Designing a minibinder for a HIT domain-containing protein

The target is a HIT domain-containing protein from Methanoplanus limicola, and the binder is a small helical protein. Every structure and every outcome described here is computed, not measured, and any of it could be wrong.

Target: MRDHAYIHDGVKIDSTTCPFCHPETKDIIFKNAFWYARWDAFPATRGHLLIIPFRHCAGYFDTTEEEQASLPEMLFACKKILDEKFSSAGYNIVINVGKAADQRVMHCHVHMIPRYTADADDLPGGIRGFVIDRHERVI

Starting design: DMAARLEELAAMEDPDEKVDLYRELHRDFGDNPEPDGMDPEETFRRLRAALEEIARAYAENGEPEKLMQLIN

Modelled complex:
Amino acid sequence: MRDHAYIHDGVKIDSTTCPFCHPETKDIIFKNAFWYARWDAFPATRGHLLIIPFRHCAGYFDTTEEEQASLPEMLFACKKILDEKFSSAGYNIVINVGKAADQRVMHCHVHMIPRYTADADDLPGGIRGFVIDRHERVI
Amino acid sequence: DMAARLEELAAMEDPDEKVDLYRELHRDFGDNPEPDGMDPEETFRRLRAALEEIARAYAENGEPEKLMQLIN
Repeated sequence: MRDHAYIHDGVKIDSTTCPFCHPETKDIIFKNAFWYARWDAFPATRGHLLIIPFRHCAGYFDTTEEEQASLPEMLFACKKILDEKFSSAGYNIVINVGKAADQRVMHCHVHMIPRYTADADDLPGGIRGFVIDRHERVI
Repeated sequence: DMAARLEELAAMEDPDEKVDLYRELHRDFGDNPEPDGMDPEETFRRLRAALEEIARAYAENGEPEKLMQLIN
């Protein structure tokens, strides 16, 4: 898809139009000083969530040391929430960095995707699933 | 209650109205995946079906970009 958050042709995305810059309180599952979590709008599996820095930065390698140091807290807190709500059998934790890796919103976000034991629906899993299947996905 | 709301969602034809109800139910599902003991896998499947219908309707209307409102 396109290299920025979805918009019609010719309009540049910035912090005022970025879908991740201005979360509504009701959409925040959990937060710390630097990140918030929300349900993914296009979930791959039940409980698929995103962990997103409040500060607008394009990708993970643009994060600050403080943001980097605080991410593990978010991962463990979100795991507890997902374990309680969905009884997940495992997780994919994925950061798509850049359009070549299928990053579609140019505001850093970490996917946390619960997996379930009888997951026979051909959903991508692991790095091989995400890389190999990219060109075959529609929308 | 969730079962009835999912039936209402499935019956909606206007994608703009369907999106609004979908967002509400998607959030409610995250808050409580098993209301009245409902199977979360089945509930998720019904939500995903509604999302696919919304996407198809916007595409058929020549408005595929409208699906991105779900990110906001």

How does the starting design sit? Three of its helices face the target, and much of the contact gathers on one target loop, from Asp40 to Arg46. Binder helix 2 lays His26 on the target's Pro43 and Phe29 on Arg46 and Phe86. Its Arg27 forms a salt bridge with the target's Asp27, while the backbones of Gly30 and Asp31 hydrogen-bond to Lys85. Helix 3 brings Phe44 against Pro43, Thr45 and Arg46, and Leu51 against Phe42. Helix 4 adds Leu67, Leu70 and Ile71, which all meet Phe42 as well. This design is the first template, and a mutation is carried forward only when the template changes.

1. What does a charged residue contribute if it sits in helix 2 but faces away from the target? Take D20A, which trims Asp20 to alanine. The mutation is predicted to leave binding about where it was, and the template stays. Asp20 has no steady contact with the target, and neither does Ala20. The likely reason is simply that nothing at the interface depends on this side chain.

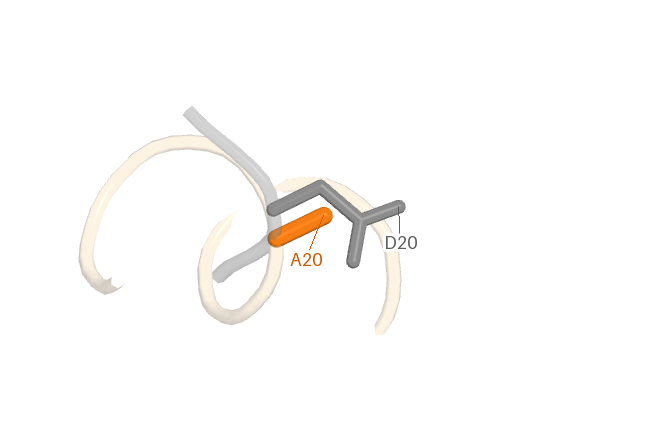
Close-up of D20A, with the old side chain in gray and the new one in orange; no target residue is close enough to be drawn. Each close-up shows one of several predicted models, with close polar atoms joined by dashes; the text goes by what most predictions agree on, which may be fewer bonds.

2. Asn72 is the binder's last residue, in a loop after helix 4. Does it matter if N72S makes it smaller? Hardly, by the prediction: binding is much the same, and the template stays. Ser72 still rests on the target's Pro19, as Asn72 does. Around it, Leu67 and Leu70 lose their packing on Phe42 and Ile71 leaves Pro19, while Arg48 picks up Phe42. The contacts don't show why those losses cost so little.

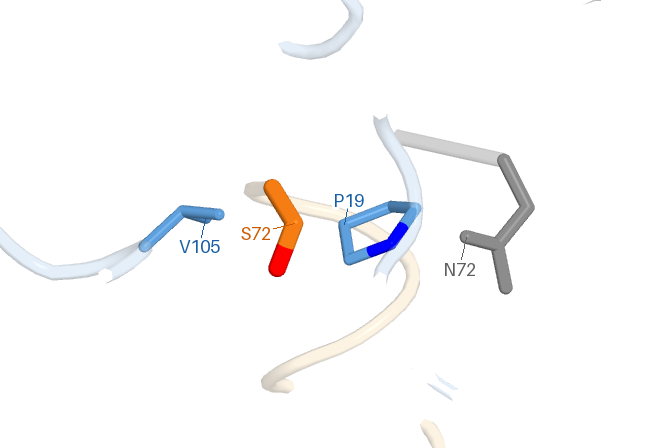
Close-up of N72S, the old binder laid onto the new pose, with the target's Pro19 and Val105.

3. Arg27 in helix 2 faces two target residues of opposite charge, Lys26 and Asp27. What if its own charge is reversed, as in R27D? The variant is a poorer predicted binder, and the template stays. The arginine pairs with the target's Asp27 and packs on Lys26, despite the like charge there. The new aspartate pairs with Lys26 instead, but now sits near the target's Asp27, charge against like charge. One attraction replaces another, so the loss may come from the shorter side chain, which no longer packs on Lys26.

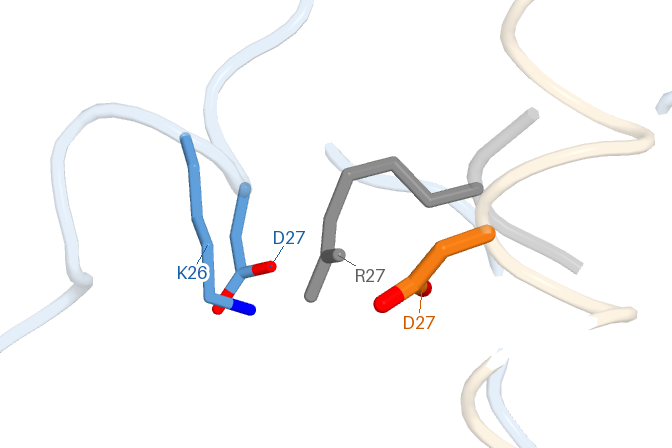
Close-up of R27D, with the target's Lys26 and Asp27.

4. Now consider three mutations together: E41D in helix 3, L70Y in helix 4 and N72S at the end of the chain. Can the interface absorb them? The combination is predicted to impair binding severely, so the template stays. Asp41 gains a salt bridge with the target's Arg46, where Glu41 only packs. Tyr70 has no steady contact, whereas Leu70 packs on Phe42. Ser72 keeps Pro19, and its backbone bonds to Arg38. Since N72S alone changes little, suspicion falls on the other two or on the mixture; perhaps tyrosine is too bulky at position 70.

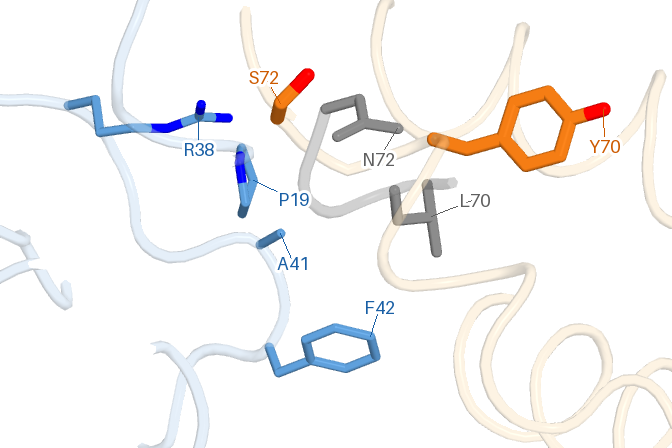
Close-up of N72S and L70Y, with the target's Pro19, Arg38, Ala41 and Phe42.

5. What happens when P33K, L51F and M68I arrive at once, in the loop after helix 2, in helix 3 and in helix 4? This trio is expected to hurt binding badly, and the template stays. In the template, Pro33 packs on the target's Lys85 and Phe86, Leu51 packs on Phe42, and Met68 only grazes Phe42. For the variant, the model settles on no trustworthy arrangement, so its new contacts cannot be read. A lysine placed near Lys85 may repel it, but no single mutation can be blamed.

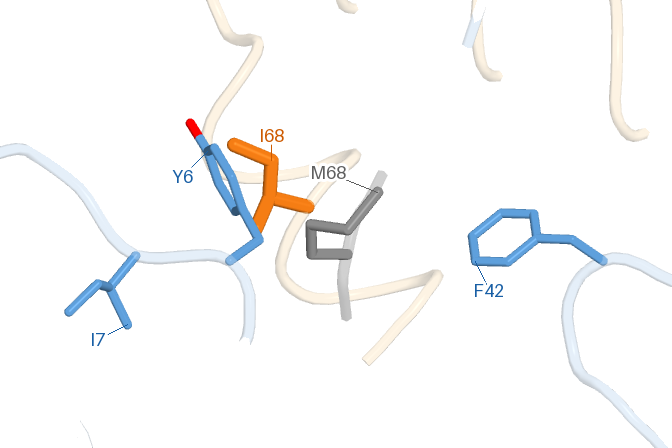
Close-up of M68I, the variant laid onto the earlier design's pose, with the target's Tyr6, Ile7 and Phe42.

6. Suppose helix 3 takes E41I and R48K while helix 4 takes L70S. Does binding follow the change in polarity? It is predicted to stay level, and so does the template. Ile41 still packs on the target's Arg46, Lys48 makes only light contact with Pro43 and Ala44, and Ser70 loses Phe42. The binder also shifts: the Tyr22 side chain hydrogen-bonds to the backbone of Ala41, and Ile71 moves onto Ala41, giving up Pro19, Phe20 and its backbone bond to Arg38. Gains and losses may roughly cancel, though the mixture hides each share.

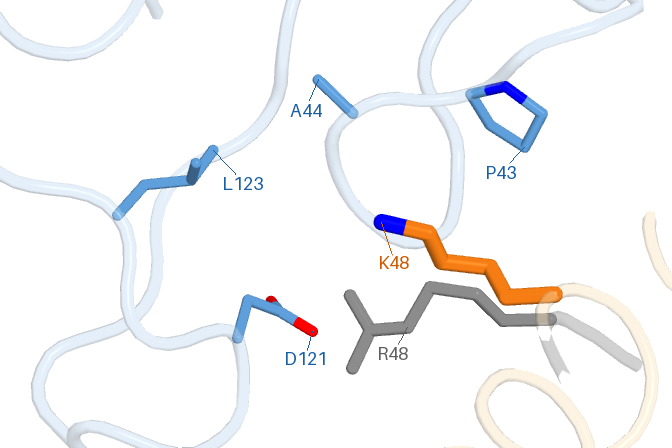
Close-up of R48K, with the target's Pro43, Ala44, Asp121 and Leu123.

7. Position 48, in helix 3, lies at the margin of the interface. Does it care whether its side chain is charged or greasy, as R48L asks? Apparently not: no real change in binding is predicted, and the template stays. Arg48 brushes the target's Ala44, and Leu48 brushes Pro43 instead. With such slight contact on either side of the swap, there is probably little to win or lose.

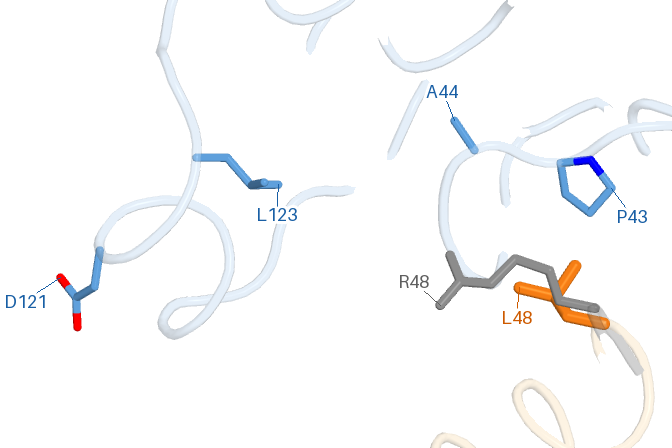
Close-up of R48L, with the target's Pro43, Ala44, Asp121 and Leu123.

8. Can a large aromatic residue at the chain's end do more than a small polar one? N72Y tests this alongside K66M and L67M in helix 4. Together they are predicted to bind about as well as the template, which stays. Tyr72 reaches far more of the target: it packs on Pro19, Phe20, Arg38, Ala41 and Phe42, and hydrogen-bonds to Asp40. Met67 keeps Phe42, and position 66 touches nothing before or after. Yet the pose shifts, Leu70 leaves Phe42, and Ile71 leaves Pro19 and Phe20. Those losses may offset the new contacts.

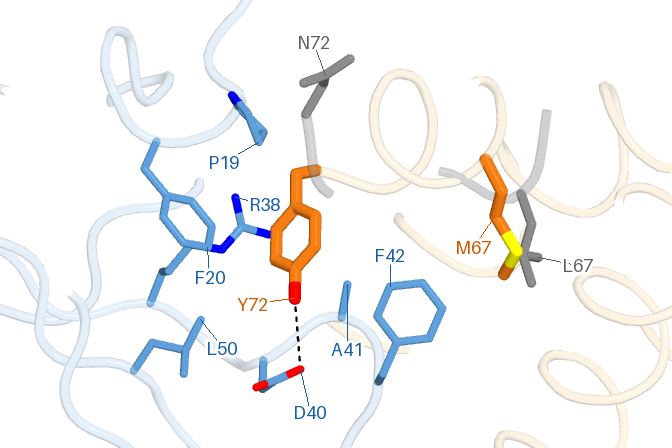
Close-up of N72Y and L67M, with the target's Pro19, Phe20, Arg38, Asp40, Ala41, Phe42 and Leu50.

9. What if the greasy side chains near the target's Phe42 are reshaped, with A55V in helix 3 and M68L and L70F in helix 4? The result is a poorer predicted binder, and the template stays. Val55 turns from the target's Ile139 to Phe42, and Phe70 remains on Phe42. Leu68 no longer grazes Phe42 and lightly touches His8 and Val11. The pose shifts, and Tyr22 gains its bond to the backbone of Ala41. On paper little is lost; the added bulk may fit poorly, but the contacts don't settle it.

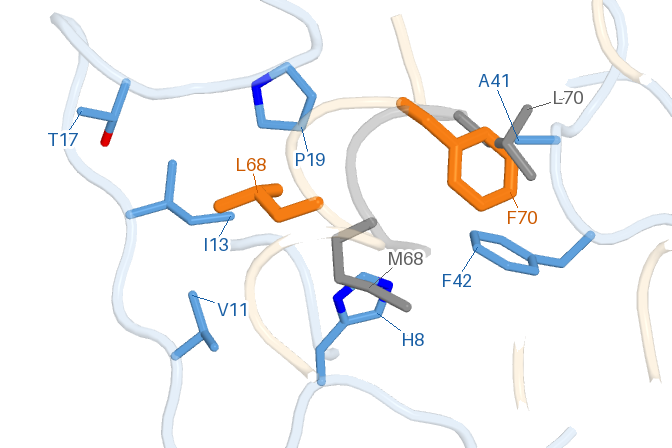
Close-up of M68L and L70F, with the target's His8, Val11, Ile13, Thr17, Pro19, Ala41 and Phe42.

10. His26, in helix 2, packs its ring on the target's Pro43. What does a smaller, still polar side chain do there, as in H26N? It is predicted to improve binding, and the variant becomes the new template. The Asn26 side chain gives up Pro43 and hydrogen-bonds to the backbone of Asp40. Others join in: Tyr22 bonds to the backbone of Ala41, Asp31 to Trp39, and Arg48 to the backbone of Ala44. The backbone bonds from Gly30 to Lys85 and from Ile71 to Arg38 disappear. A compact polar residue probably suits this stretch of exposed target backbone.

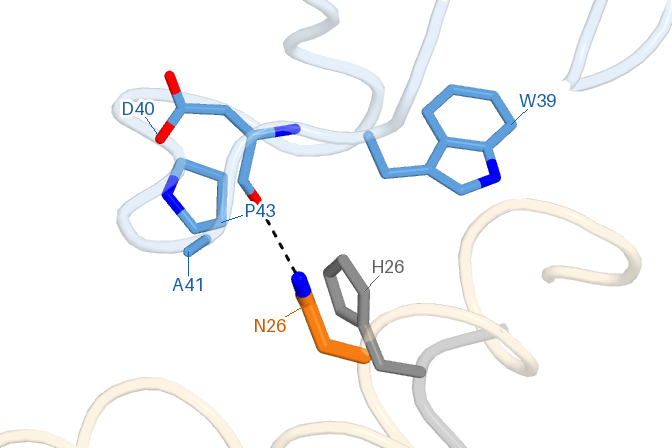
Close-up of H26N, with the target's Trp39, Asp40, Ala41 and Pro43.

11. With Asn26 in place, what do D31N in helix 2, R48M in helix 3 and N72S at the chain's end do together? The trio is a better predicted binder, and all three mutations enter the template. Asn31 keeps both bonds of Asp31, from its side chain to the target's Trp39 and from its backbone to Lys85. Met48 trades a hydrogen bond to the backbone of Ala44 for packing on Pro43, a plausible match of nonpolar surfaces. Ser72 stays on Pro19, and Glu41 now packs on Arg46. How the gain divides among the three is unknown.

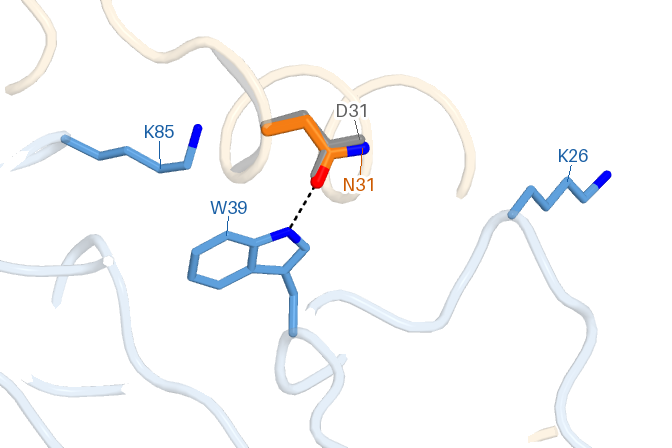
Close-up of D31N, with the target's Lys26, Trp39 and Lys85.

12. How does the new template respond when polar groups come in through M48D in helix 3 and E65N and L67Y in helix 4? The combination is predicted to impair binding, so the template is kept. Asp48 makes no steady contact, and the packing of Met48 on the target's Pro43 is gone. Tyr67 merely skims Phe42, whereas Leu67 packs on both Phe42 and His135. Position 65 touches nothing either way. Lost nonpolar packing is the likely cause, though whether at 48, at 67 or at both cannot be told.

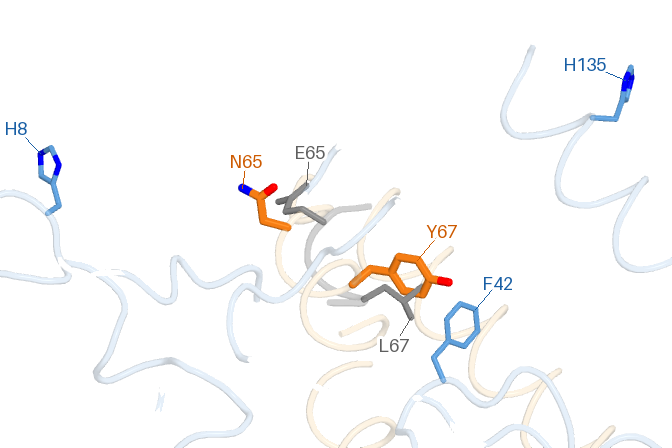
Close-up of L67Y and E65N, with the target's His8, Phe42 and His135.

13. In the current template, Met68 of helix 4 packs on the target's Phe42. Is that contact needed, or can M68A cut it away? Binding is predicted to hold steady, and the template stays. Ala68 is too short to keep a steady contact, and Glu41 also lets go of Arg46. Perhaps the other nonpolar residues around Phe42 are enough to cover it.

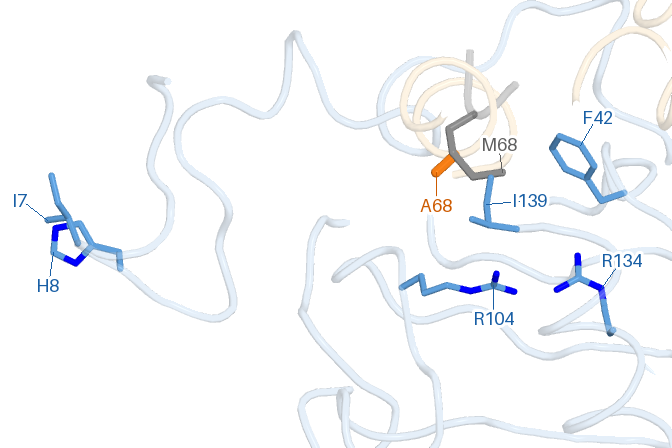
Close-up of M68A, with the target's Ile7, His8, Phe42, Arg104, Arg134 and Ile139.

14. Does a proline in helix 3, close to the edge of the interface, earn its place? P40G replaces it with the smallest residue of all. The two are predicted to bind about equally, and the template is unchanged. Pro40 makes only glancing contact with the target's Arg46, and Gly40 does the same. A side chain that contributes so little contact can probably be removed at little cost.

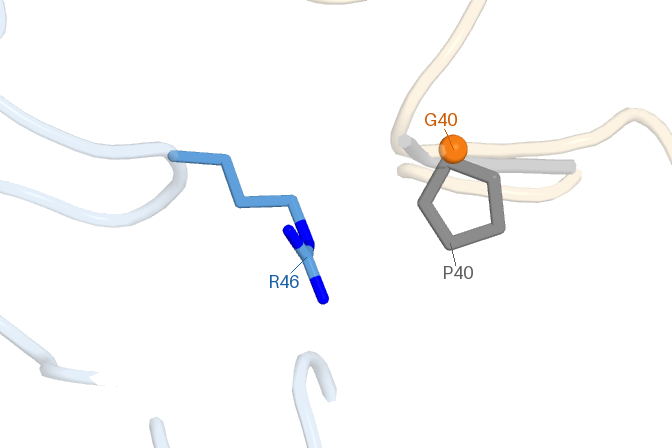
Close-up of P40G, with the target's Arg46.

15. Can two aromatic positions take on polar character at once? Here F29H in helix 2 and F44Y in helix 3 come with S72A at the chain's end. Predicted binding barely moves, and the template stays. His29 only skims the target's Arg46 and Phe86, where Phe29 packs. Tyr44 keeps the packing of Phe44 on Pro43, Thr45 and Arg46, and its side chain adds hydrogen bonds to the backbones of Pro43 and Ala44. Ala72 holds Pro19, and its backbone bonds to Arg38. Gains at one site may offset a loss at another.

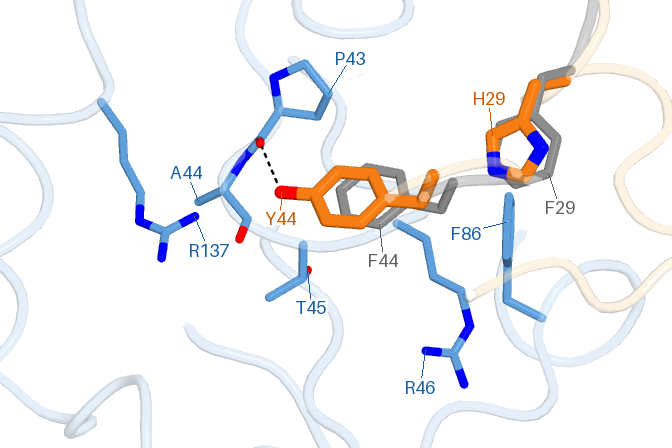
Close-up of F44Y and F29H, with the target's Pro43, Ala44, Thr45, Arg46, Phe86 and Arg137.

16. What if the general character of each side chain is kept at two positions but its size changes, with R27K in helix 2 and I71F in helix 4, while E41M takes the charge off helix 3? The combination is expected to hurt binding, and the template stays. Lys27 keeps the salt bridge with the target's Asp27 but no longer packs on Lys26, and Met41 still packs on Arg46. Phe71 leaves Pro19 and Phe20, holds Phe42 and Val105, and adds Arg104 and Ile139. The larger ring may fit less well than isoleucine, but its share is not isolated.

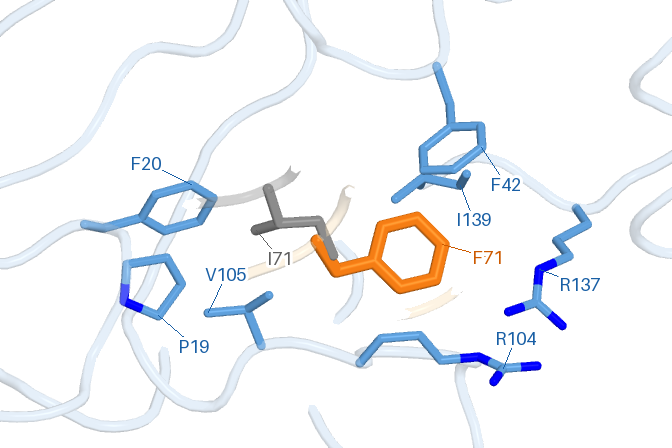
Close-up of I71F, with the target's Pro19, Phe20, Phe42, Arg104, Val105, Arg137 and Ile139.

17. Would a large aromatic residue improve on Asn26? N26Y tries it in helix 2, together with R27K beside it and L67I in helix 4. The predicted binding is far poorer, and the template stays. Tyr26 retains the hydrogen bond to the backbone of Asp40 and adds packing on the target's Trp39 and Pro43. But the pose shifts. Lys27 loses the salt bridge with Asp27, Ile67 leaves Phe42 and His135 for Val138, and the side-chain bonds of Tyr22 and Asn31 vanish. Tyrosine's bulk may displace the helix, although three mutations share the blame.

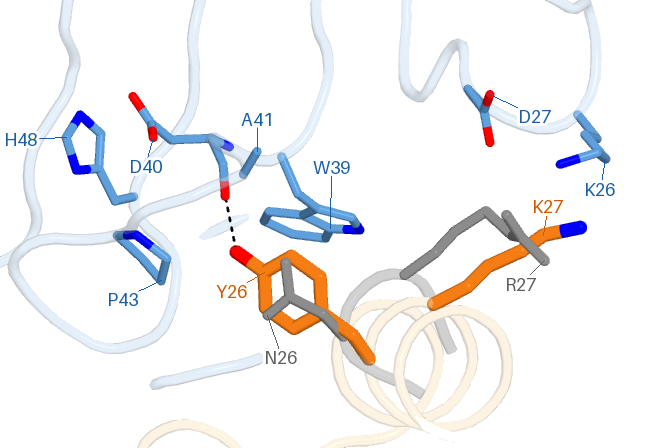
Close-up of N26Y and R27K, with the target's Lys26, Asp27, Trp39, Asp40, Ala41, Pro43 and His48.

18. Can new hydrogen bonds make up for a disturbed nonpolar contact? E34R in the loop after helix 2, F44Y in helix 3 and L67W in helix 4 put the question. The answer is a predicted draw, and the template stays. Glu34 barely meets the target's Lys85, while the Arg34 side chain hydrogen-bonds to its backbone. Tyr44 again packs like phenylalanine and bonds to the backbones of Pro43 and Ala44. Trp67 has no steady contact, so Phe42 and His135 lose a partner, and the pose shifts. The new bonds may compensate for that loss.

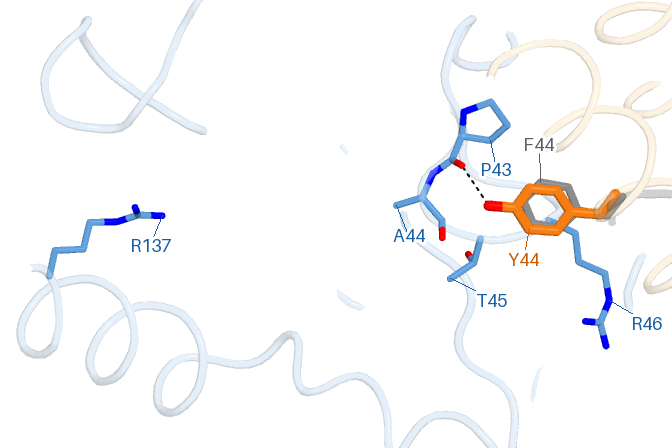
Close-up of F44Y, with the target's Pro43, Ala44, Thr45, Arg46 and Arg137.

19. Asn31, in helix 2, uses both its side chain and its backbone. Which of these survives N31H, and does it matter? Histidine here makes a poorer predicted binder, and the template stays. The backbone bond to the target's Lys85 remains, but the side-chain bond to Trp39 is lost. As this mutation stands alone, the drop belongs to it, and the missing hydrogen bond is the likeliest reason.

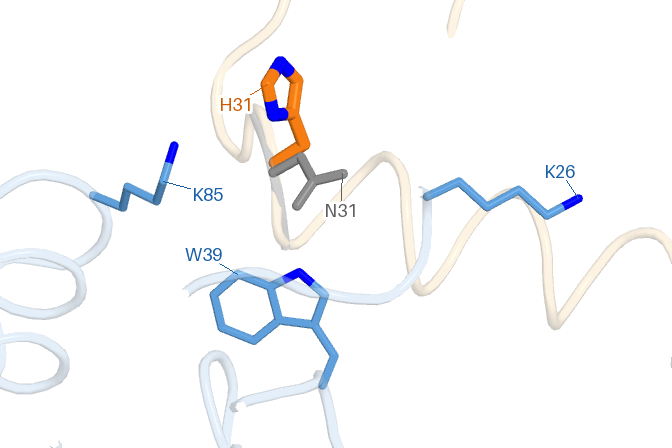
Close-up of N31H, with the target's Lys26, Trp39 and Lys85.

The best design is therefore the template formed by H26N, then D31N + R48M + N72S. It is predicted to bind far better than the starting design, and its modelled interface is a confident one.

Final design: DMAARLEELAAMEDPDEKVDLYRELNRDFGNNPEPDGMDPEETFRRLMAALEEIARAYAENGEPEKLMQLIS

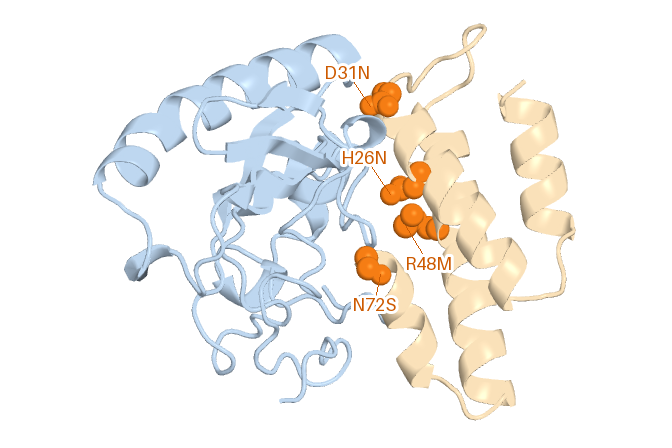
The whole final complex, with the target in pale blue, the binder in pale orange, and the side chains that differ from the start as orange spheres.

What, then, does this target want from a binder? The predictions favor a nonpolar cluster around the target's Phe42, built from Leu51, Leu67, Leu70 and Ile71, with Ile71 also reaching Pro19, Phe20 and Val105. Larger aromatic residues at 70 and 71 appear only in combinations that do worse, which is a reason for caution rather than proof. Met68 can shrink to alanine at little predicted cost.

Helix 2 calls for more specific chemistry. Position 26 favors a compact polar side chain that can bond to the backbone of Asp40, and asparagine is clearly preferred to histidine. Position 31 favors asparagine over histidine, in keeping with its bond to Trp39. Position 27 wants a long, positively charged arginine facing Asp27; aspartate is worse there, and lysine appears only in losing combinations.

Beside Pro43 and Arg46, position 44 suits an aromatic ring, and tyrosine seems as acceptable as phenylalanine in mixed company. Methionine at 48 belongs to a favorable combination and aspartate to an unfavorable one, while leucine in place of the original arginine changes little. Positions 20, 40 and 72 are forgiving, so they offer room for other needs. What to avoid is reversing the charge at 27, giving up the side-chain bond at 31, or judging a mutation by its count of new contacts: Tyr72 gains many with no predicted benefit.